Target, the antitoxin HicB from Chromatiales (possibly a single domain of it): MNVNCYIYQITWSPEDDAYLGRCVEFPALSWLASTPEEALLGIRQVIADVIADLEINAESIPEPVDKKHYCKAA

Starting binder, a nanobody (VHH) of 118 residues: QVQLQESGGGLVQPGGSLRLSCIASGRTSSIATMGWFRQVPGKERTFVSGIIVFSGSTYYVNSVKGRFTISRDRAKNTVYLQMNSLKPEDTAVYYCAAETYYEIGRYWGQGTQVTVSS

In silico complex, binder last:
């Protein structure tokens, strides 16, 4: 699964005094970092790790919801 | 569900060291990230350090870089925070946190007090 095809959102979290990375297809996951760039890198890595764990456990993996706008066509 | 339990806090002199531990139990295979936050009374809880469980990639706020090291032992479902060169401003309640890929929100431990005082 190409994690770059998912929808990522980076916002400022006043509560955490940090940038918050989220992924639309995996709404329970997030990553906090000091910069927007680090938050994006971190949440992408989190999603990659989660997909590997889901595959090991034979569980379904969310499909990207908007491949047209977030996935480079082959 | 995931339960988290911190340990290792205490009173230490400036320049000293402490090692915090956080043991996860319950549905630990669903944990994607773990980390440490700290809170000084009357202030918001703030991020300190985090680790991506599967890859081992780590992150630190600038104020602790070079002094704190986060690590994990996947076999024991445990995350550590080695705190070296401690300063009075590191005094806080330290909380372990975890996120899973099943439930929105963070799971939190009970907190462990770290006091750095001469």
């Amino acid at each position: 699964m190409n994690v770059n095809c998912y929808i990522y959102q980076i916002t400022w979290s006043p509560e955490d005094d940090a940038y918050l990375g989220r992924c639309v297809e995996f709404p329970a996951l997030s990553w906090l970092a000091s910069t927007p760039e680090e938050a994006l890198l971190g949440i992408r890595q989190v999603i990659a790790d989660v997909i590997a764990d889901l595959e090991i456990n034979a569980e379904s993996i969310p499909e990207p919801v908007d491949k047209k706008h977030y996935c480079k066509a082959a | 569900q995931v339960q988290l339990q911190e340990s290792g806090g205490g009173l230490v002199q400036p320049g000293g060291s402490l090692r915090l531990s956080c043991i996860a139990s319950g549905r630990t295979s669903s944990i994607a990230t773990m980390g440490w936050f700290r809170q000084v009374p009357g202030k918001e809880r703030t991020f300190v350090s985090g680790i991506i469980v599967f890859s081992g990639s780590t992150y630190y706020v600038n104020s602790v870089k070079g002094r704190f090291t986060i690590s994990r032992d996947r076999a024991k479902n445990t995350v550590y925070l080695q705190m070296n060169s401690l300063k009075p401003e590191d005094t806080a309640v330290y909380y372990c946190a975890a996120e899973t890929y099943y439930e929105i929100g963070r799971y939190w431990g009970q907190g462990t007090q770290v006091t750095v005082s001469s």

The site combines a strand, its neighboring loops and a helical face of the target. The strand offers the hydrophobic side chains of W31 and L32, next to the loop running from P27 to S30. The helix presents Q45, V46 and V50 beside the acidic D49 and D53. Residues are numbered sequentially along each chain, with no antibody numbering scheme. All structures and binding outcomes described here are computed, and none has been measured.

In the starting model, the nanobody's T33, I52 and Y59 gather around target W31, while framework residues F37 and F47 cover target L32. From CDR2, F54 and S55 meet the acidic part of the helix. From CDR3, E99 hydrogen-bonds to target S30 and R106 forms a salt bridge with target D16. Each trial swaps one or more binder residues in the current lead, which at first is this starting design.

## Trial 1: R27P

R27P, in CDR1, is predicted to be neutral. Neither the arginine nor the proline makes lasting contact with the target. Removing a positive charge and stiffening the backbone can be a drastic change, but here it seems to fall outside the working interface. The current lead keeps R27.

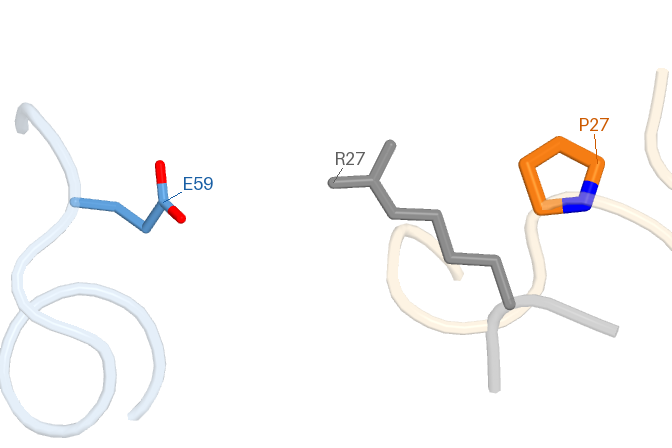
R27P with target E59, in the colors used for all close-ups: old side chain gray, new side chain orange, target residues blue. Each close-up shows one of several predicted models, with close polar atoms joined by dashes; a bond that most other predictions lack is treated as absent in the text.

## Trial 2: I51F

With I51F in CDR2, predicted affinity falls. The isoleucine only grazes target W31, and the phenylalanine variant has no reliable modelled pose, so the contacts do not explain the loss. This position usually faces the nanobody's core, where a larger ring could disturb the base of the loop. I51 stays.

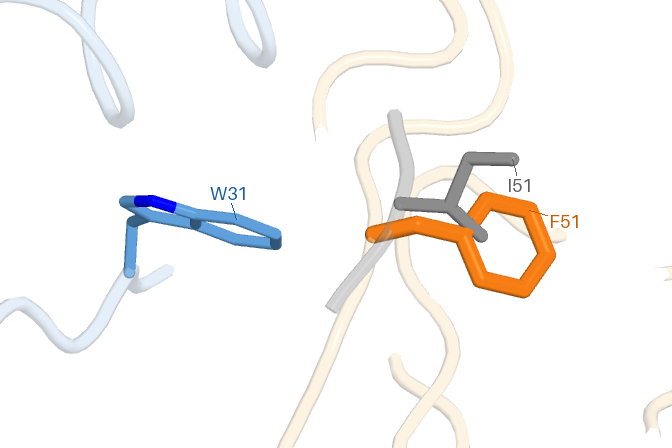
I51F and target W31.

## Trial 3: F54Y

The CDR2 swap F54Y leaves predicted affinity about where it was. Both rings lie against target D49 and D53. A tyrosine hydroxyl can donate a hydrogen bond to a carboxylate, but none appears in the model, and the swap is not adopted.

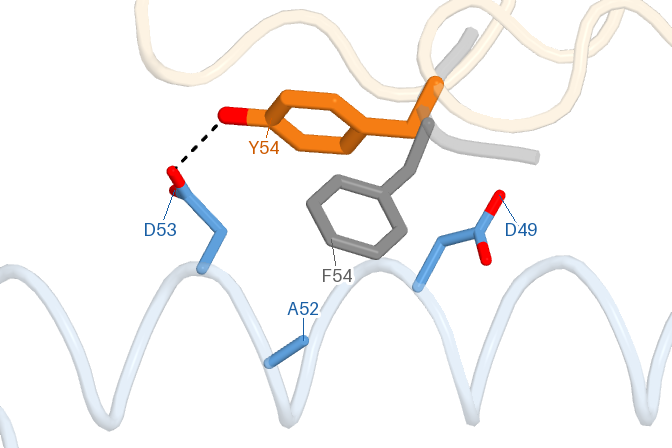
F54Y beside target D49, A52 and D53.

## Trial 4: E99D

E99D, in CDR3, is computed to be unfavorable. The glutamate rests against target S30 and hydrogen-bonds to both its side chain and its backbone. With aspartate, the binder cannot be placed with confidence. The charge is unchanged but the side chain is one methylene shorter, which suggests that reach matters for these bonds. E99 is retained.

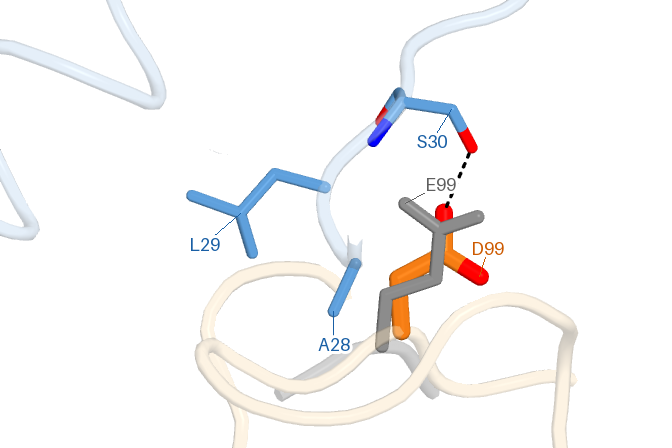
E99D with target A28, L29 and S30.

## Trial 5: T100L

T100L, one position further along CDR3, is predicted to be deleterious. The threonine makes only glancing contact with target A28 and L29, and the leucine variant yields no dependable pose. A longer side chain may crowd this spot or alter the loop's shape, though such light contacts cannot settle the matter. The current lead is unchanged.

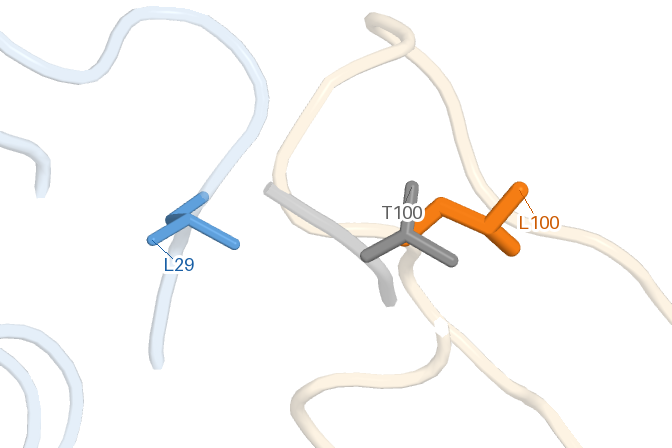
T100L next to target L29.

## Trial 6: T33F

Predicted affinity falls with T33F in CDR1. The compact threonine fits against target W31 and V46, whereas the variant's placement is uncertain. A hydrophobic patch might seem to invite phenylalanine, but the ring probably needs more room than this one offers. T33 stays.

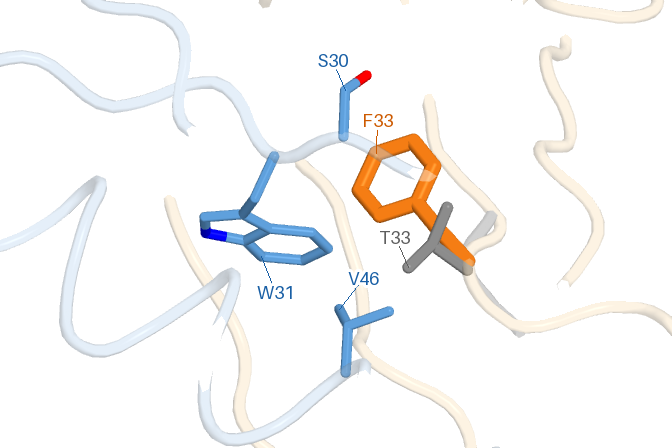
T33F near target S30, W31 and V46, with the variant overlaid on the earlier design's pose.

## Trial 7: G50V + I52L + T100W

The combination G50V + I52L + T100W is computed to be unfavorable. In the current lead, G50 brushes target W31, I52 sits against target W31, Q45, V46 and D49, and T100 lightly meets target A28 and L29. No trustworthy pose emerges for the variant. Valine and tryptophan both add bulk, so crowding is plausible, but the loss cannot be assigned to any one swap. The set is dropped.

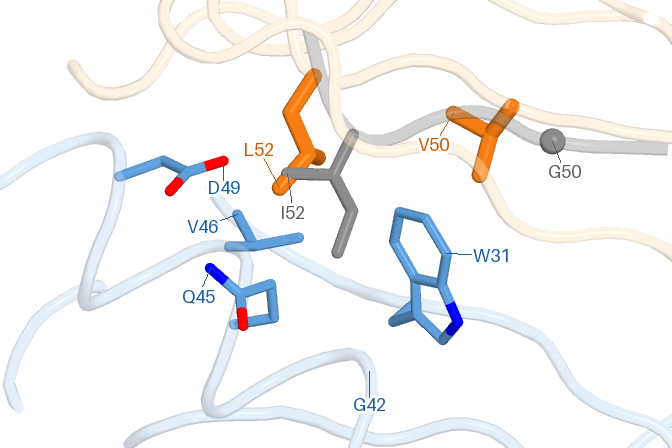
I52L and G50V with target W31, G42, Q45, V46 and D49.

## Trial 8: F54L

F54L is predicted to be beneficial. Leucine lies against target D49 and D53, just as phenylalanine did, so no new partner accounts for the gain. Since both aromatic residues behave alike here, a smaller aliphatic side chain may simply fit the helix surface more comfortably. The F54L design becomes the current lead.

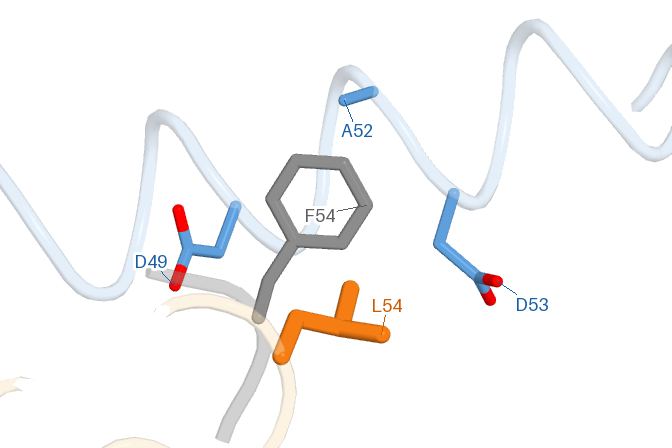
F54L beside target D49, A52 and D53.

## Trial 9: S57K + Y59R + Y102P

With S57K + Y59R + Y102P, predicted affinity falls sharply. In the current lead, Y59 packs against target W31 and A33 and hydrogen-bonds to the side chain and backbone of target S34. Binder S57 only skims target W31 and Q45, as Y102 does target A28. The variant has no credible pose. Long cationic side chains may fit poorly around the tryptophan despite the target's many acidic residues, or proline may distort CDR3. None of the swaps is kept.

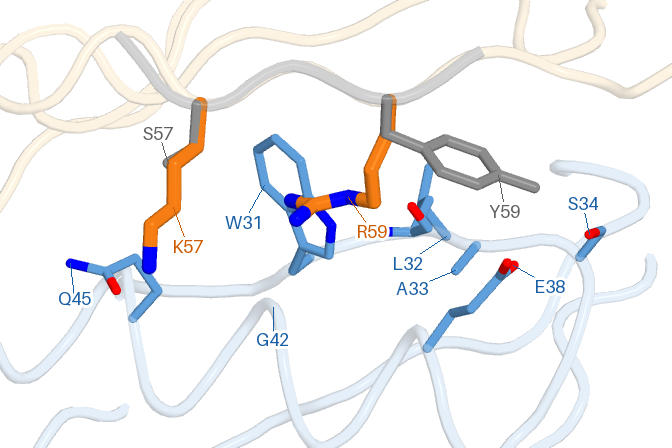
Y59R and S57K near target W31, S34, E38 and Q45, with the variant superposed on the earlier design's pose.

## Trial 10: Y102L

Y102L in CDR3 is predicted to be neutral. The tyrosine hydrogen-bonded to target E59 in the starting model, but in the current lead it merely grazes target A28. Leucine makes no persistent contact at all. The position appears peripheral, and the current lead keeps its tyrosine.

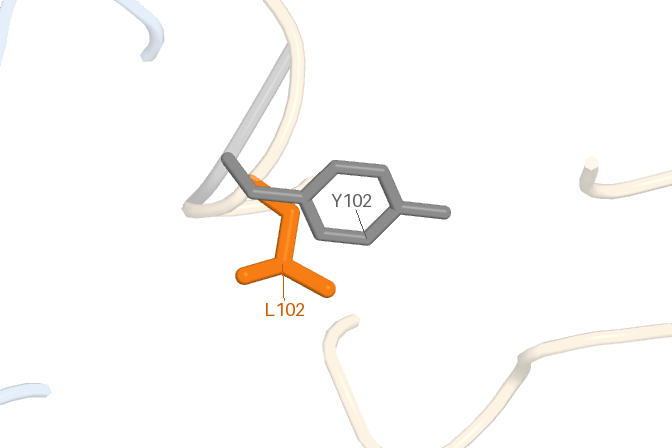
Y102L, with no target residue near enough to be drawn.

## Trial 11: L54E + S57L + T100M

L54E + S57L + T100M is computed to be strongly unfavorable. Binder L54 had rested on target D49 and D53, while S57 and T100 touched the target only lightly. The variant cannot be positioned reliably. Glutamate beside two aspartates would be expected to repel them, although the added bulk at positions 57 and 100 could also contribute. The current lead stands.

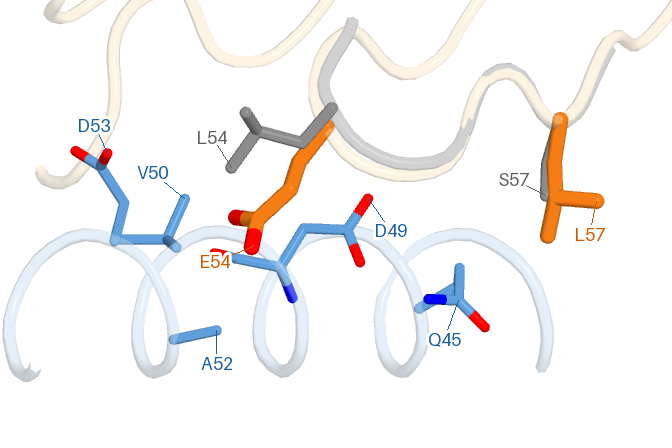
L54E and S57L near target Q45, D49 and D53, with the variant laid over the earlier design's pose.

## Trial 12: L54H + T100Y + E103A

A large fall in predicted affinity follows L54H + T100Y + E103A. These swaps replace the leucine lying on target D49 and D53, enlarge the threonine near target A28 and L29, and trim a glutamate that scarcely reaches target A28. With no convincing pose, the cause stays open. Every design so far with a much larger residue at binder position 100 has lost ground in the predictions, but only T100L was tried alone. All three swaps are set aside.

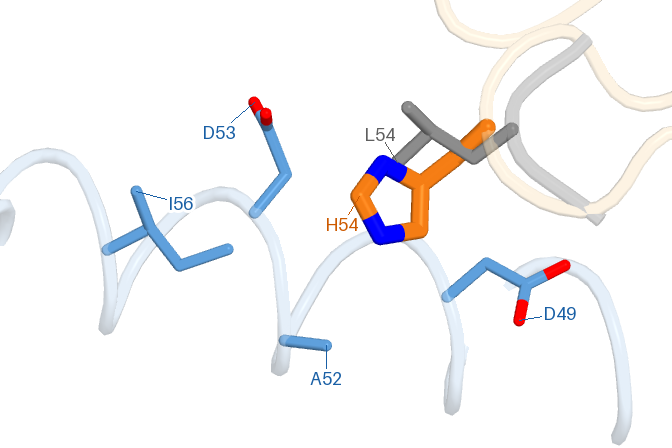
L54H with target D49, A52, D53 and I56.

## Trial 13: Y59L

Y59L, in CDR2, is predicted to be deleterious. Tyrosine combines packing against target W31 and A33 with hydrogen bonds to target S34, and the leucine variant gives no well-defined pose. Leucine is hydrophobic but has no polar group on its side chain, so hydrophobicity alone seems insufficient here. Y59 stays in the current lead.

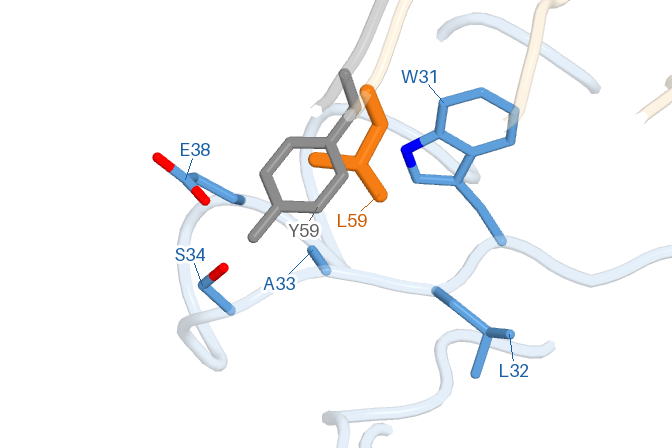
Y59L with target W31, L32, A33, S34 and E38.

## Trial 14: I52L

Predicted affinity rises sharply with I52L on its own. Leucine keeps the contacts with target W31, Q45 and V46 but no longer packs against target D49, and the backbone of binder S55 loses a hydrogen bond to that aspartate. The gain therefore does not come from extra contacts. Moving the branch point one carbon outward may give a better fit between the tryptophan and the helix.

The same swap was part of the unfavorable set in trial 7. That points toward its companions as the problem there, although the current lead has since gained F54L. I52L is carried forward.

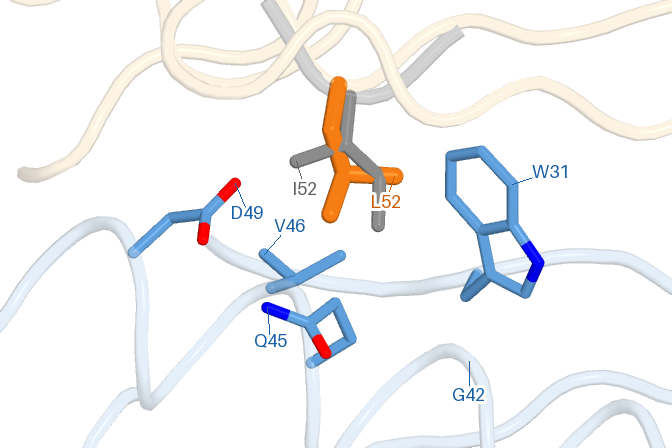
I52L among target W31, G42, Q45, V46 and D49.

## Trial 15: G50F + Y102T + R106H

G50F + Y102T + R106H is predicted to be strongly deleterious. In the current lead, G50 just reaches target W31, Y102 again hydrogen-bonds to target E59, and R106 forms its salt bridge with target D16. The variant's binding mode is unresolved. A phenyl ring at position 50 could collide with the tryptophan, and the shorter threonine and mostly uncharged histidine are unlikely to preserve the polar links. These effects cannot be separated, and the set is discarded.

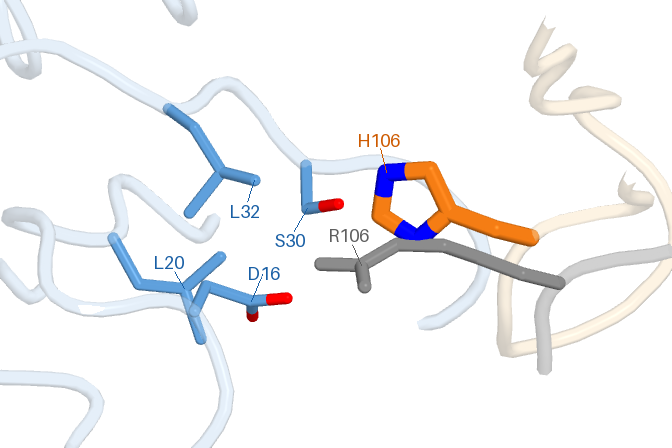
R106H with target D16, L20, S30 and L32.

## Trial 16: G50N + L52M + Y59D

G50N + L52M + Y59D is computed to be favorable. Where glycine hardly met the target, N50 packs against target W31 and hydrogen-bonds to the backbone of target L32. M52 retains leucine's contacts with target W31, Q45 and V46 and also reaches target G42. D59 still touches target W31 and A33, but it gives up the hydrogen bonds that tyrosine had made to target S34 and E38, and it puts a negative charge near E38.

The surrounding interface shifts too. Binder T46 now rests on target E15, binder E44 approaches that like-charged residue, and the backbone of binder F47 changes how it hydrogen-bonds to target D16. Binder L54 and Y101 both lose contact with target D53.

The asparagine's backbone bond and the methionine's longer reach are plausible sources of the gain, and shrinking residue 59 may make room for N50. No swap is isolated, however, so none can take the credit. All three enter the current lead.

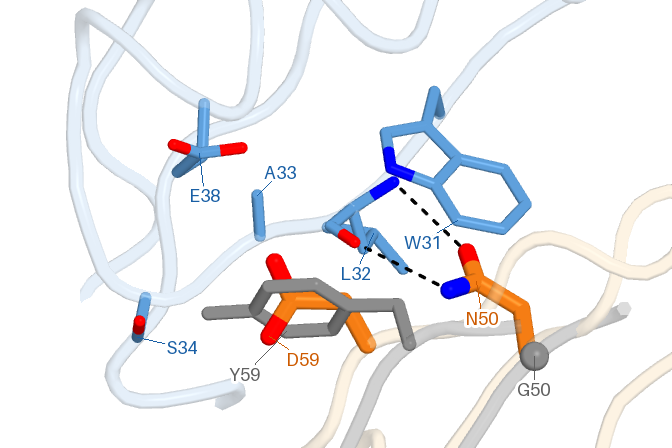
Y59D and G50N with target W31, L32, A33, S34 and E38.

## Trial 17: T100V

T100V makes no appreciable difference to predicted affinity. Valine grazes target A28 and L29 as threonine did, and binder Y101 gains a hydrogen bond to target E59 without a net benefit. Valine is close to threonine in size and shape, so this result, set beside T100L, suggests that compactness matters more here than the hydroxyl. The current lead keeps T100.

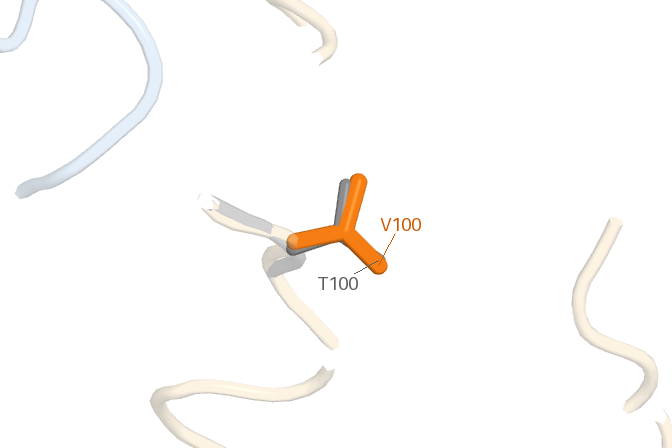
T100V, with no target residue close enough to appear.

## The resulting design

The best design overall is the one from trial 16: QVQLQESGGGLVQPGGSLRLSCIASGRTSSIATMGWFRQVPGKERTFVSNIMVLSGSTDYVNSVKGRFTISRDRAKNTVYLQMNSLKPEDTAVYYCAAETYYEIGRYWGQGTQVTVSS

It differs from the start by G50N + I52M + F54L + Y59D, all in CDR2. Its predicted binding is far better than that of the starting design, and its interface is modelled with confidence.

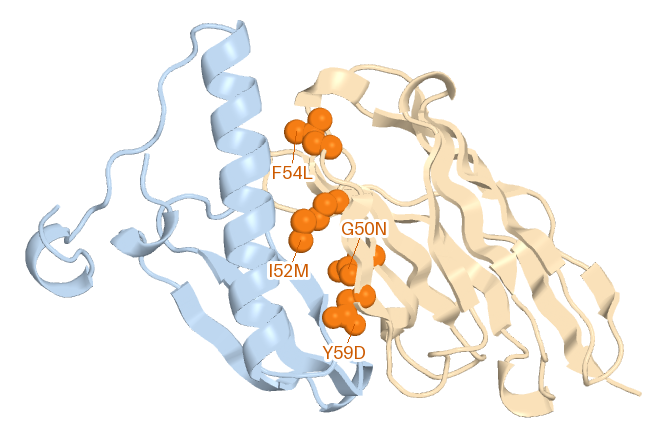
The whole final complex, with the target pale blue, the binder pale orange and the side chains that differ from the start as orange spheres.

## What this target wants from a binder

The predictions favor a close fit around target W31 and the adjacent helix. That means a compact residue such as threonine at binder position 33, and leucine or methionine at 52, with leucine having the clearest single-swap support. Leucine is also preferred over phenylalanine or tyrosine at 54, where it lies against target D49 while binder S55 supplies hydrogen bonds. Asparagine at 50 and aspartate at 59 are supported only as a set with M52. Without that set, tyrosine is favored over leucine at 59.

Along the target's strand and loop, the models favor a full-length glutamate at binder position 99 to bond with target S30, and a small branched residue at 100. Binder F37 and F47 cover target L32, Y101 lies on target L29, V50 and L54, and I104 rests on target P27 and A28, though none of these binder positions was varied. Binder positions 27 and 102 each tolerate the single swap tried there.

The predictions argue against phenylalanine at 33 or 51, a shortened acid at 99 and a longer side chain at 100. With less certainty, since the evidence comes from combined swaps, they also disfavor hydrophobic bulk at 50, a negative charge at 54 and long cationic side chains at 57 and 59.